The target is a Sel1 repeat family protein from Alphaproteobacteria, possibly a single domain of it. The site is largely helical, with adjoining loops, and the binder is a nanobody (VHH).

Target sequence: MKFFVIAAHIFFLTAQNAFSQSFDKGFTAYMLGNYFQAIIEWRHKASLGSATAMANLGNMYEVGAGVEQDKVLAHQWYNLAASNGDVVARKNKQNLEKNMTELQISNARILAKKCMVSGYLDCD

Starting nanobody: QVQLQESGGGLVQAGGSLRLSCAASGHSISSYSMGWFRQAPGKEREFVGAIMWSNDYTSYADSVKDRFTISRDNAKNTVYLEMNNLKPEDTAVYYCAAVNPYESPKVGGRPIVYWGQGTQVTVSS

In silico complex, binder last:
């Protein structure tokens, strides 16, 4: 009895935390010029399945804002965002591919699958 | 350097609407992420919302979500904040902000954030 009540309470708290996380702290950090913190916040939201956070990570790697530019990682994050229903990320992925080799694209797809299968824990 | 000037602030009754404008000069805003912040008397400046340069993704503070809308018009080099169903707690000086990710340091530094001078919004009950 007590164990089931505790488990239900923990589940309810995590669901409430997901609702309270609708505000994107990454955008706040980004607009204040703290790109490093924005990446940290967006990595956290991405680990919870946020397609918008995944798309934003793709943008940061594509331009090298707060991180070293990396087209392979940018493609990985756009691919994950698109897989979570982000239509704009799909377009960004396709546009990025125009400046990537087939080997880079293949590597990026492998990384995206590794990231997704790990539950977004192994994504860099 | 981009220069920003807000307009459209004023006094409005609770439940009313206002549209703020942020006119940019010096550079096209098409390469800038644009945002709105506000500062009420005695409080820290807080995030209101932003629109991303690359994909026009928007994000809003929870307190204004579904009431405020950010849009941009690159032809007029202007960003808008449409504020609906205004509440007394929305009373603040509203600031436009701009960041260009291509101008930011890659490691160890912070990008320049460009700010407008602010426009007062007062919501009376």
């Amino acid at each position: 009895m007590k164990f089931f009540v505790i488990a239900a309470h923990i589940f309810f708290l995590t669901a409430q935390n997901a609702f309270s996380q609708s505000f994107d702290k990454g955008f706040t950090a980004y607009m204040l010029g703290n790109y490093f913190q924005a990446i940290i916040e967006w990595r956290h939201k991405a680990s919870l399945g946020s397609a918008t956070a995944m798309a934003n990570l793709g943008n940061m790697y594509e331009v090298g804002a707060g991180v070293e530019q990396d087209k392979v990682l940018a493609h990985q994050w756009y691919n994950l965002a698109a897989s979570n229903g982000d239509v704009v990320a799909r377009k960004n992925k396709q546009n990025l591919e125009k400046n990537m080799t087939e080997l880079q694209i293949s590597n990026a797809r492998i990384l995206a699958k590794k990231c997704m299968v790990s539950g977004y824990l192994d994504c860099d | 350097q981009v220069q920003l000037q807000e307009s459209g602030g004023g006094l409005v009754q609770a439940g009313g609407s206002l549209r703020l404008s942020c006119a940019a000069s010096g550079h096209s805003i098409s390469s800038y992420s644009m945002g709105w912040f506000r500062q009420a008397p005695g409080k820290e400046r807080e995030f209101v919302g932003a629109i991303m340069w690359s994909n026009d993704y928007t994000s809003y503070a929870d307190s204004v979500k579904d009431r405020f809308t950010i849009s941009r018009d690159n032809a007029k080099n202007t960003v808008y904040l449409e504020m609906n169903n205004l509440k007394p707690e929305d009373t603040a000086v509203y600031y436009c902000a701009a960041v260009n990710p291509y101008e930011s340091p890659k490691v160890g530094g912070r990008p320049i954030v460009y700010w407008g001078q602010g426009t007062q919004v007062t919501v009376s009950s």

Residues are numbered sequentially along each chain, not by an antibody scheme. At the start, the nanobody's framework covers a hydrophobic patch that includes target F27, M31 and L32. CDR2 reaches across to target N59, D86 and V88, while CDR3 lies along target M31 to Y35 and touches V63. All structures and effects on binding described here are computed predictions, not measurements.

## Mutant 1: P105M+V113T

Both mutations are in CDR3, where P105 makes no consistent target contact and V113 rests against target L32. The pair is predicted to leave binding about the same, and the starting design is retained. M105 likewise finds no regular partner, while T113 hydrogen-bonds to the backbone of target M31. That bond may offset the lost hydrophobic contact.

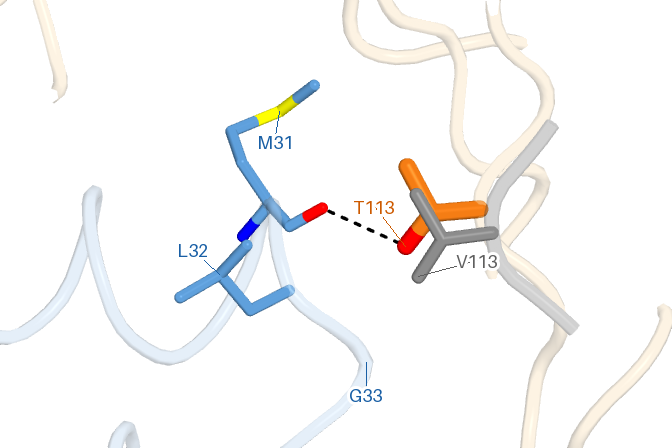
V113T beside target M31, L32 and G33, with the old side chain in gray, the new one in orange and target residues in blue. Only one of the repeated predictions is pictured each time, with dashes for its possible hydrogen bonds; the discussion ignores those that don't recur across predictions.

## Mutant 2: P111G

P111 in CDR3 lies against target G33 and Y35. Glycine here is predicted to strengthen binding, and the mutant becomes the best design so far. G111 forms a backbone-to-backbone hydrogen bond with target G33. Binder V99 also gains contact with target Y30, and binder R110 a hydrogen bond to target N34. Unlike proline, glycine is flexible and has a backbone NH, which probably helps the two main chains pair.

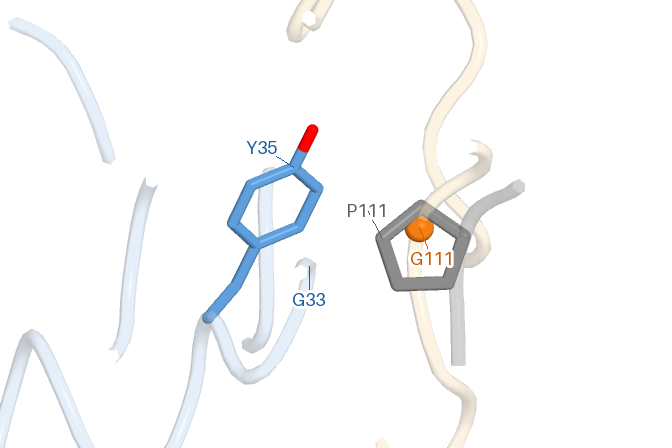
P111G with target G33 and Y35.

## Mutant 3: S104I+V113Y

In CDR3, S104 contacts target Y35 and A65, and V113 contacts target L32. Enlarging both is expected to reduce affinity sharply, and neither mutation is kept. The nanobody can no longer be placed reliably on the target, so its new contacts are unknown. Crowding is a plausible cause, but it cannot be assigned to either position.

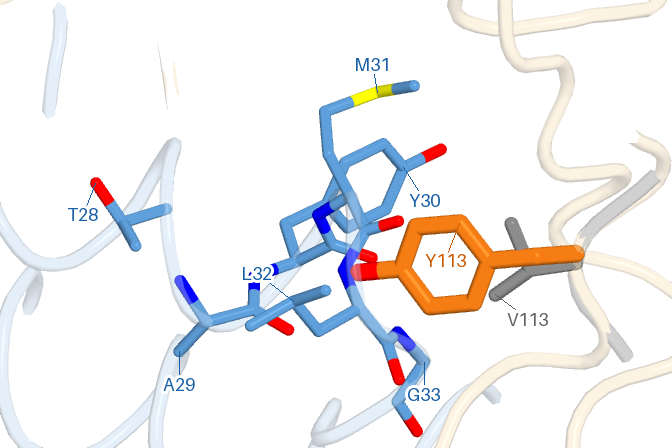
V113Y overlaid on the earlier design's pose, with target T28 through G33.

## Mutant 4: Y57Q

Y57 in CDR2 touches target T52 and D86 and hydrogen-bonds to the latter. Predicted affinity is essentially unchanged with glutamine, so tyrosine stays. Q57 keeps the contact with target T52, adds F27 and hydrogen-bonds to N56 instead of D86. A long, neutral polar side chain seems able to trade one set of partners for a comparable one.

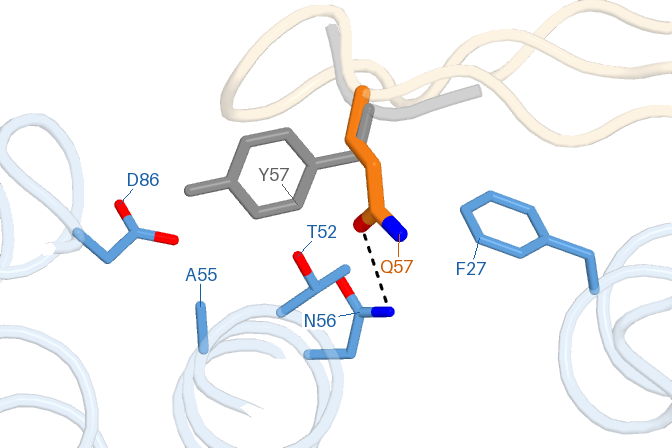
Y57Q among target F27, T52, A55, N56 and D86.

## Mutant 5: A50W

The methyl group of A50, in CDR2, sits against target M31. The tryptophan mutant is predicted to bind far more weakly and is discarded. No dependable arrangement of the complex emerges. Binder F37 and V99 also contact target M31, so there is probably too little room around it for an indole ring.

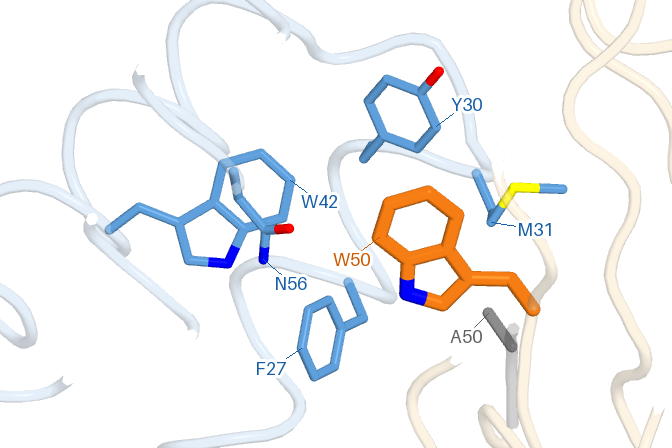
A50W with target F27, Y30, M31, W42 and N56.

## Mutant 6: V107H+R110I

In CDR3, V107 touches target V67, while R110 lies against target G33 and hydrogen-bonds to N34 and the backbone of L32. Together the mutations are expected to enhance affinity, and both join P111G in the best design so far. H107 has no persistent target contact, and I110 covers target G33 and N34 without arginine's hydrogen bonds. A compact hydrophobic side chain may suit this loop better than a flexible, charged one, although neither mutation is tested alone.

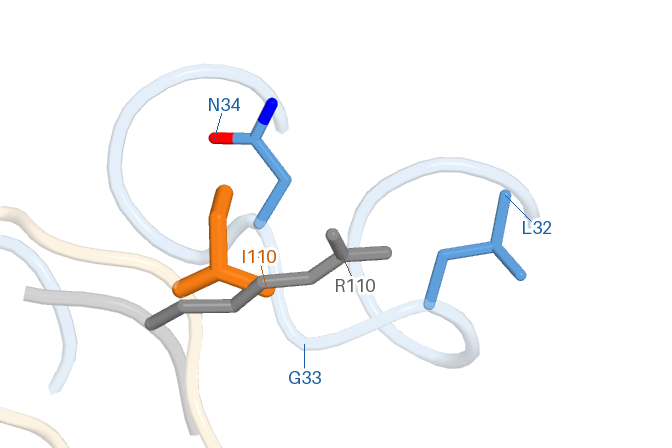
R110I beside target L32, G33 and N34.

## Mutant 7: Y102V

Y102 in CDR3 leans on target V63. Valine has little effect on predicted binding and is not adopted. V102 reaches the same target residue, suggesting that this contact needs some nonpolar surface but not an aromatic ring.

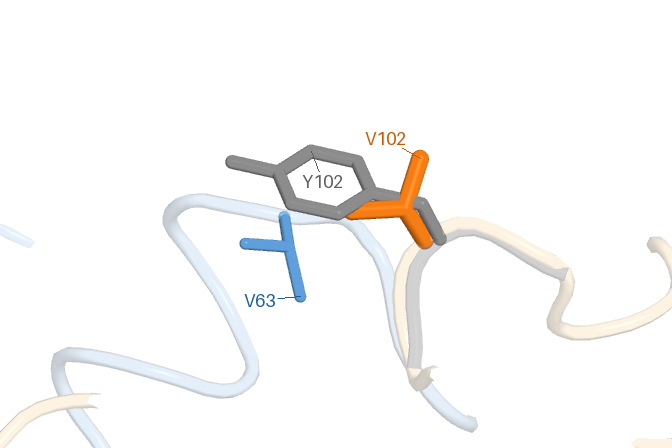
Y102V next to target V63.

## Mutant 8: M34L

Binder M34, in CDR1, only grazes target M31. With leucine the nanobody is predicted to bind about as tightly as before, and methionine remains. The new side chain is equally marginal to the interface, which likely explains why this conservative exchange matters so little.

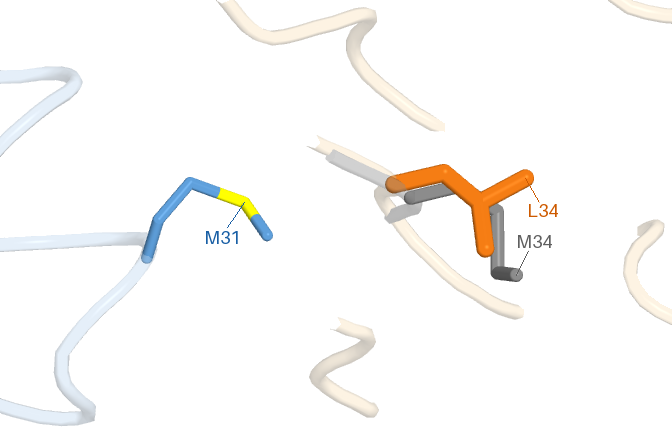
M34L near target M31.

## Mutant 9: Y102F

This mutation removes the hydroxyl from Y102, the CDR3 residue against target V63. No appreciable change in affinity is expected, and the best design so far stands. F102 maintains the contact, and binder W53 gains a hydrogen bond to target N59 without evident benefit. As with valine, nonpolar contact appears sufficient at this position.

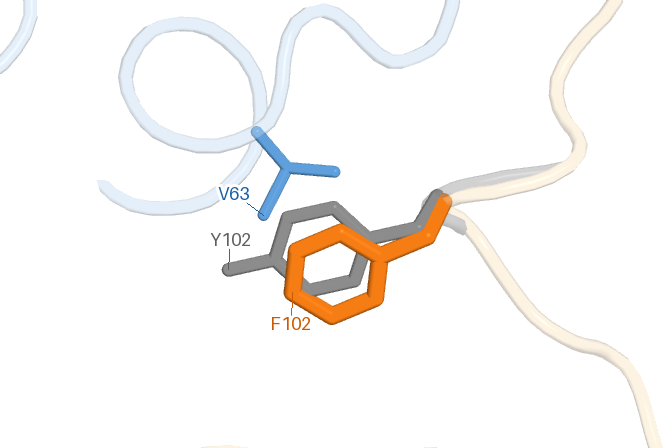
Y102F next to target V63.

## Mutant 10: S104H

In the best design so far, S104 of CDR3 contacts target Y35 and A65 and hydrogen-bonds to the backbone of G66. Histidine is predicted to weaken binding, so serine is kept. H104 still touches target Y35 and A65, but its hydrogen bond goes to the backbone of G64. The small serine probably fits this loop better, a reading consistent with the earlier mutant containing S104I.

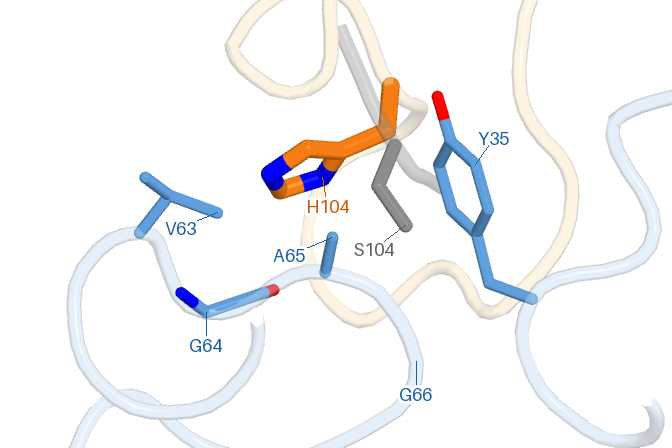
S104H with target Y35, V63, G64, A65 and G66.

## Mutant 11: V113A

Alanine shortens the CDR3 side chain that rests on target L32. The mutation is expected to reduce affinity and is dropped. A113 still reaches target L32, but binder I110 loses its contact with target G33, while binder W53 gains one with target Y30. Alanine may bury less surface and support the neighboring part of CDR3 less well. This would fit the apparent tolerance of threonine, which is close to valine in size.

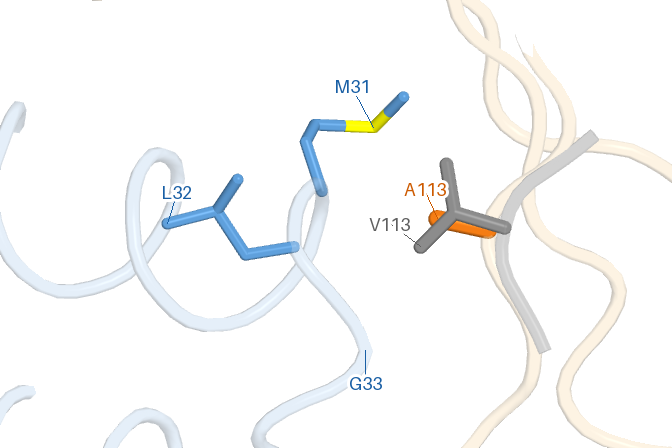
V113A beside target M31, L32 and G33.

## Mutant 12: S59V+I110V

S59 in CDR2 touches target F27, and I110 in CDR3 covers target G33 and N34. Predicted binding stays roughly level, and neither mutation is carried forward. V59 contacts target Q21 and F23 as well as F27, whereas V110 retains only G33. Binder F47 also picks up target F23, and binder Y57 picks up target V88. Gains in one region may cancel a loss in the other, or both mutations may be nearly neutral.

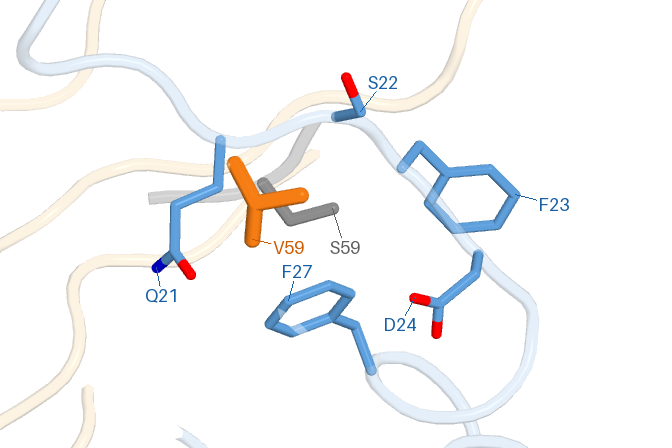
S59V with target Q21, S22, F23, D24 and F27.

## Mutant 13: G35D

Binder G35, in CDR1, makes only glancing contact with target M31. Aspartate here is predicted to weaken binding greatly, and glycine is retained. The modelled complex is too uncertain to reveal new contacts. The likely difficulty is that a charged side chain enters the tight, hydrophobic surroundings of target M31, so even a residue with little contact may not be free to change.

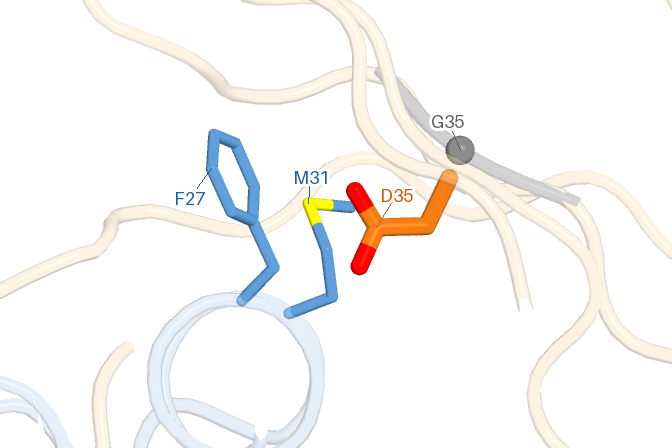
G35D superimposed on the earlier design's pose, with target F27 and M31.

## Mutant 14: Y57D

Aspartate replaces the CDR2 tyrosine that contacts target T52 and hydrogen-bonds to D86. A large reduction in affinity is expected, so tyrosine again stays. D57 only skims target F27 and T52, and binder S104 loses both its contact with target A65 and its hydrogen bond to the G66 backbone. Because neutral glutamine is tolerated, the cause is probably aspartate's shorter reach, repulsion from target D86, or both.

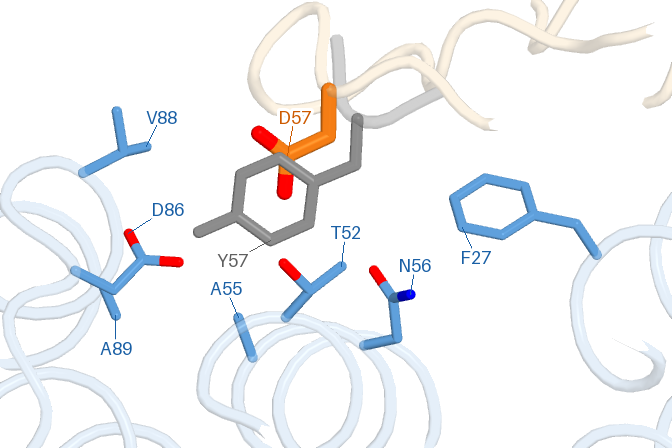
Y57D among target F27, T52, A55, N56, D86, V88 and A89.

## Mutant 15: S54F

S54 in CDR2 is only just within reach of target N59 and N92. With phenylalanine the nanobody is predicted to bind more tightly, and the mutation is kept. F54 lies against target A55, N56 and N59, and neighboring binder W53 gains a hydrogen bond to target N59. That bond also appears with Y102F without a predicted benefit, so the gain more likely comes from the ring covering helix surface that serine leaves open.

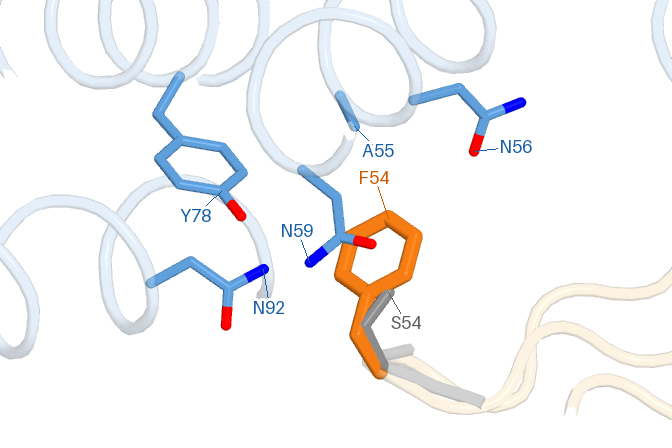
S54F with target A55, N56, N59, Y78 and N92.

## The final design and what the target favors

The best design overall carries S54F+V107H+R110I+P111G. It is predicted to bind far more tightly than the starting nanobody, and its interface is modelled with confidence.

Final sequence: QVQLQESGGGLVQAGGSLRLSCAASGHSISSYSMGWFRQAPGKEREFVGAIMWFNDYTSYADSVKDRFTISRDNAKNTVYLEMNNLKPEDTAVYYCAAVNPYESPKHGGIGIVYWGQGTQVTVSS

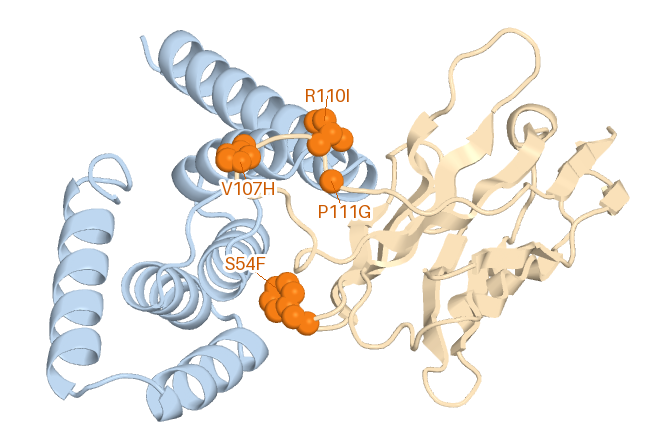
The whole final complex, with the target in pale blue, the binder in pale orange and side chains that differ from the start as orange spheres.

The predictions favor a close hydrophobic fit over target F27, Y30, M31 and L32, supplied by binder F37, F47, A50, M52, V99, V113 and W115. Binder positions 35 and 50 are best left small, and position 113 suits a side chain about the size of valine.

In CDR3, they favor glycine at 111 for backbone pairing with target G33, and serine at 104 for its hydrogen bond to the backbone of target G66. Isoleucine at 110 is favored too, although its benefit is seen only together with H107. Position 102 accepts tyrosine, phenylalanine or valine against target V63. In CDR2, the preference is for phenylalanine at 54, against target A55, N56 and N59, and for a long, neutral hydrogen-bonding residue such as tyrosine or glutamine at 57.

The predictions argue against bulk at binder positions 50 and 104, against shrinking 113 to alanine, and against aspartate at 35, beside target M31, or at 57, near target D86.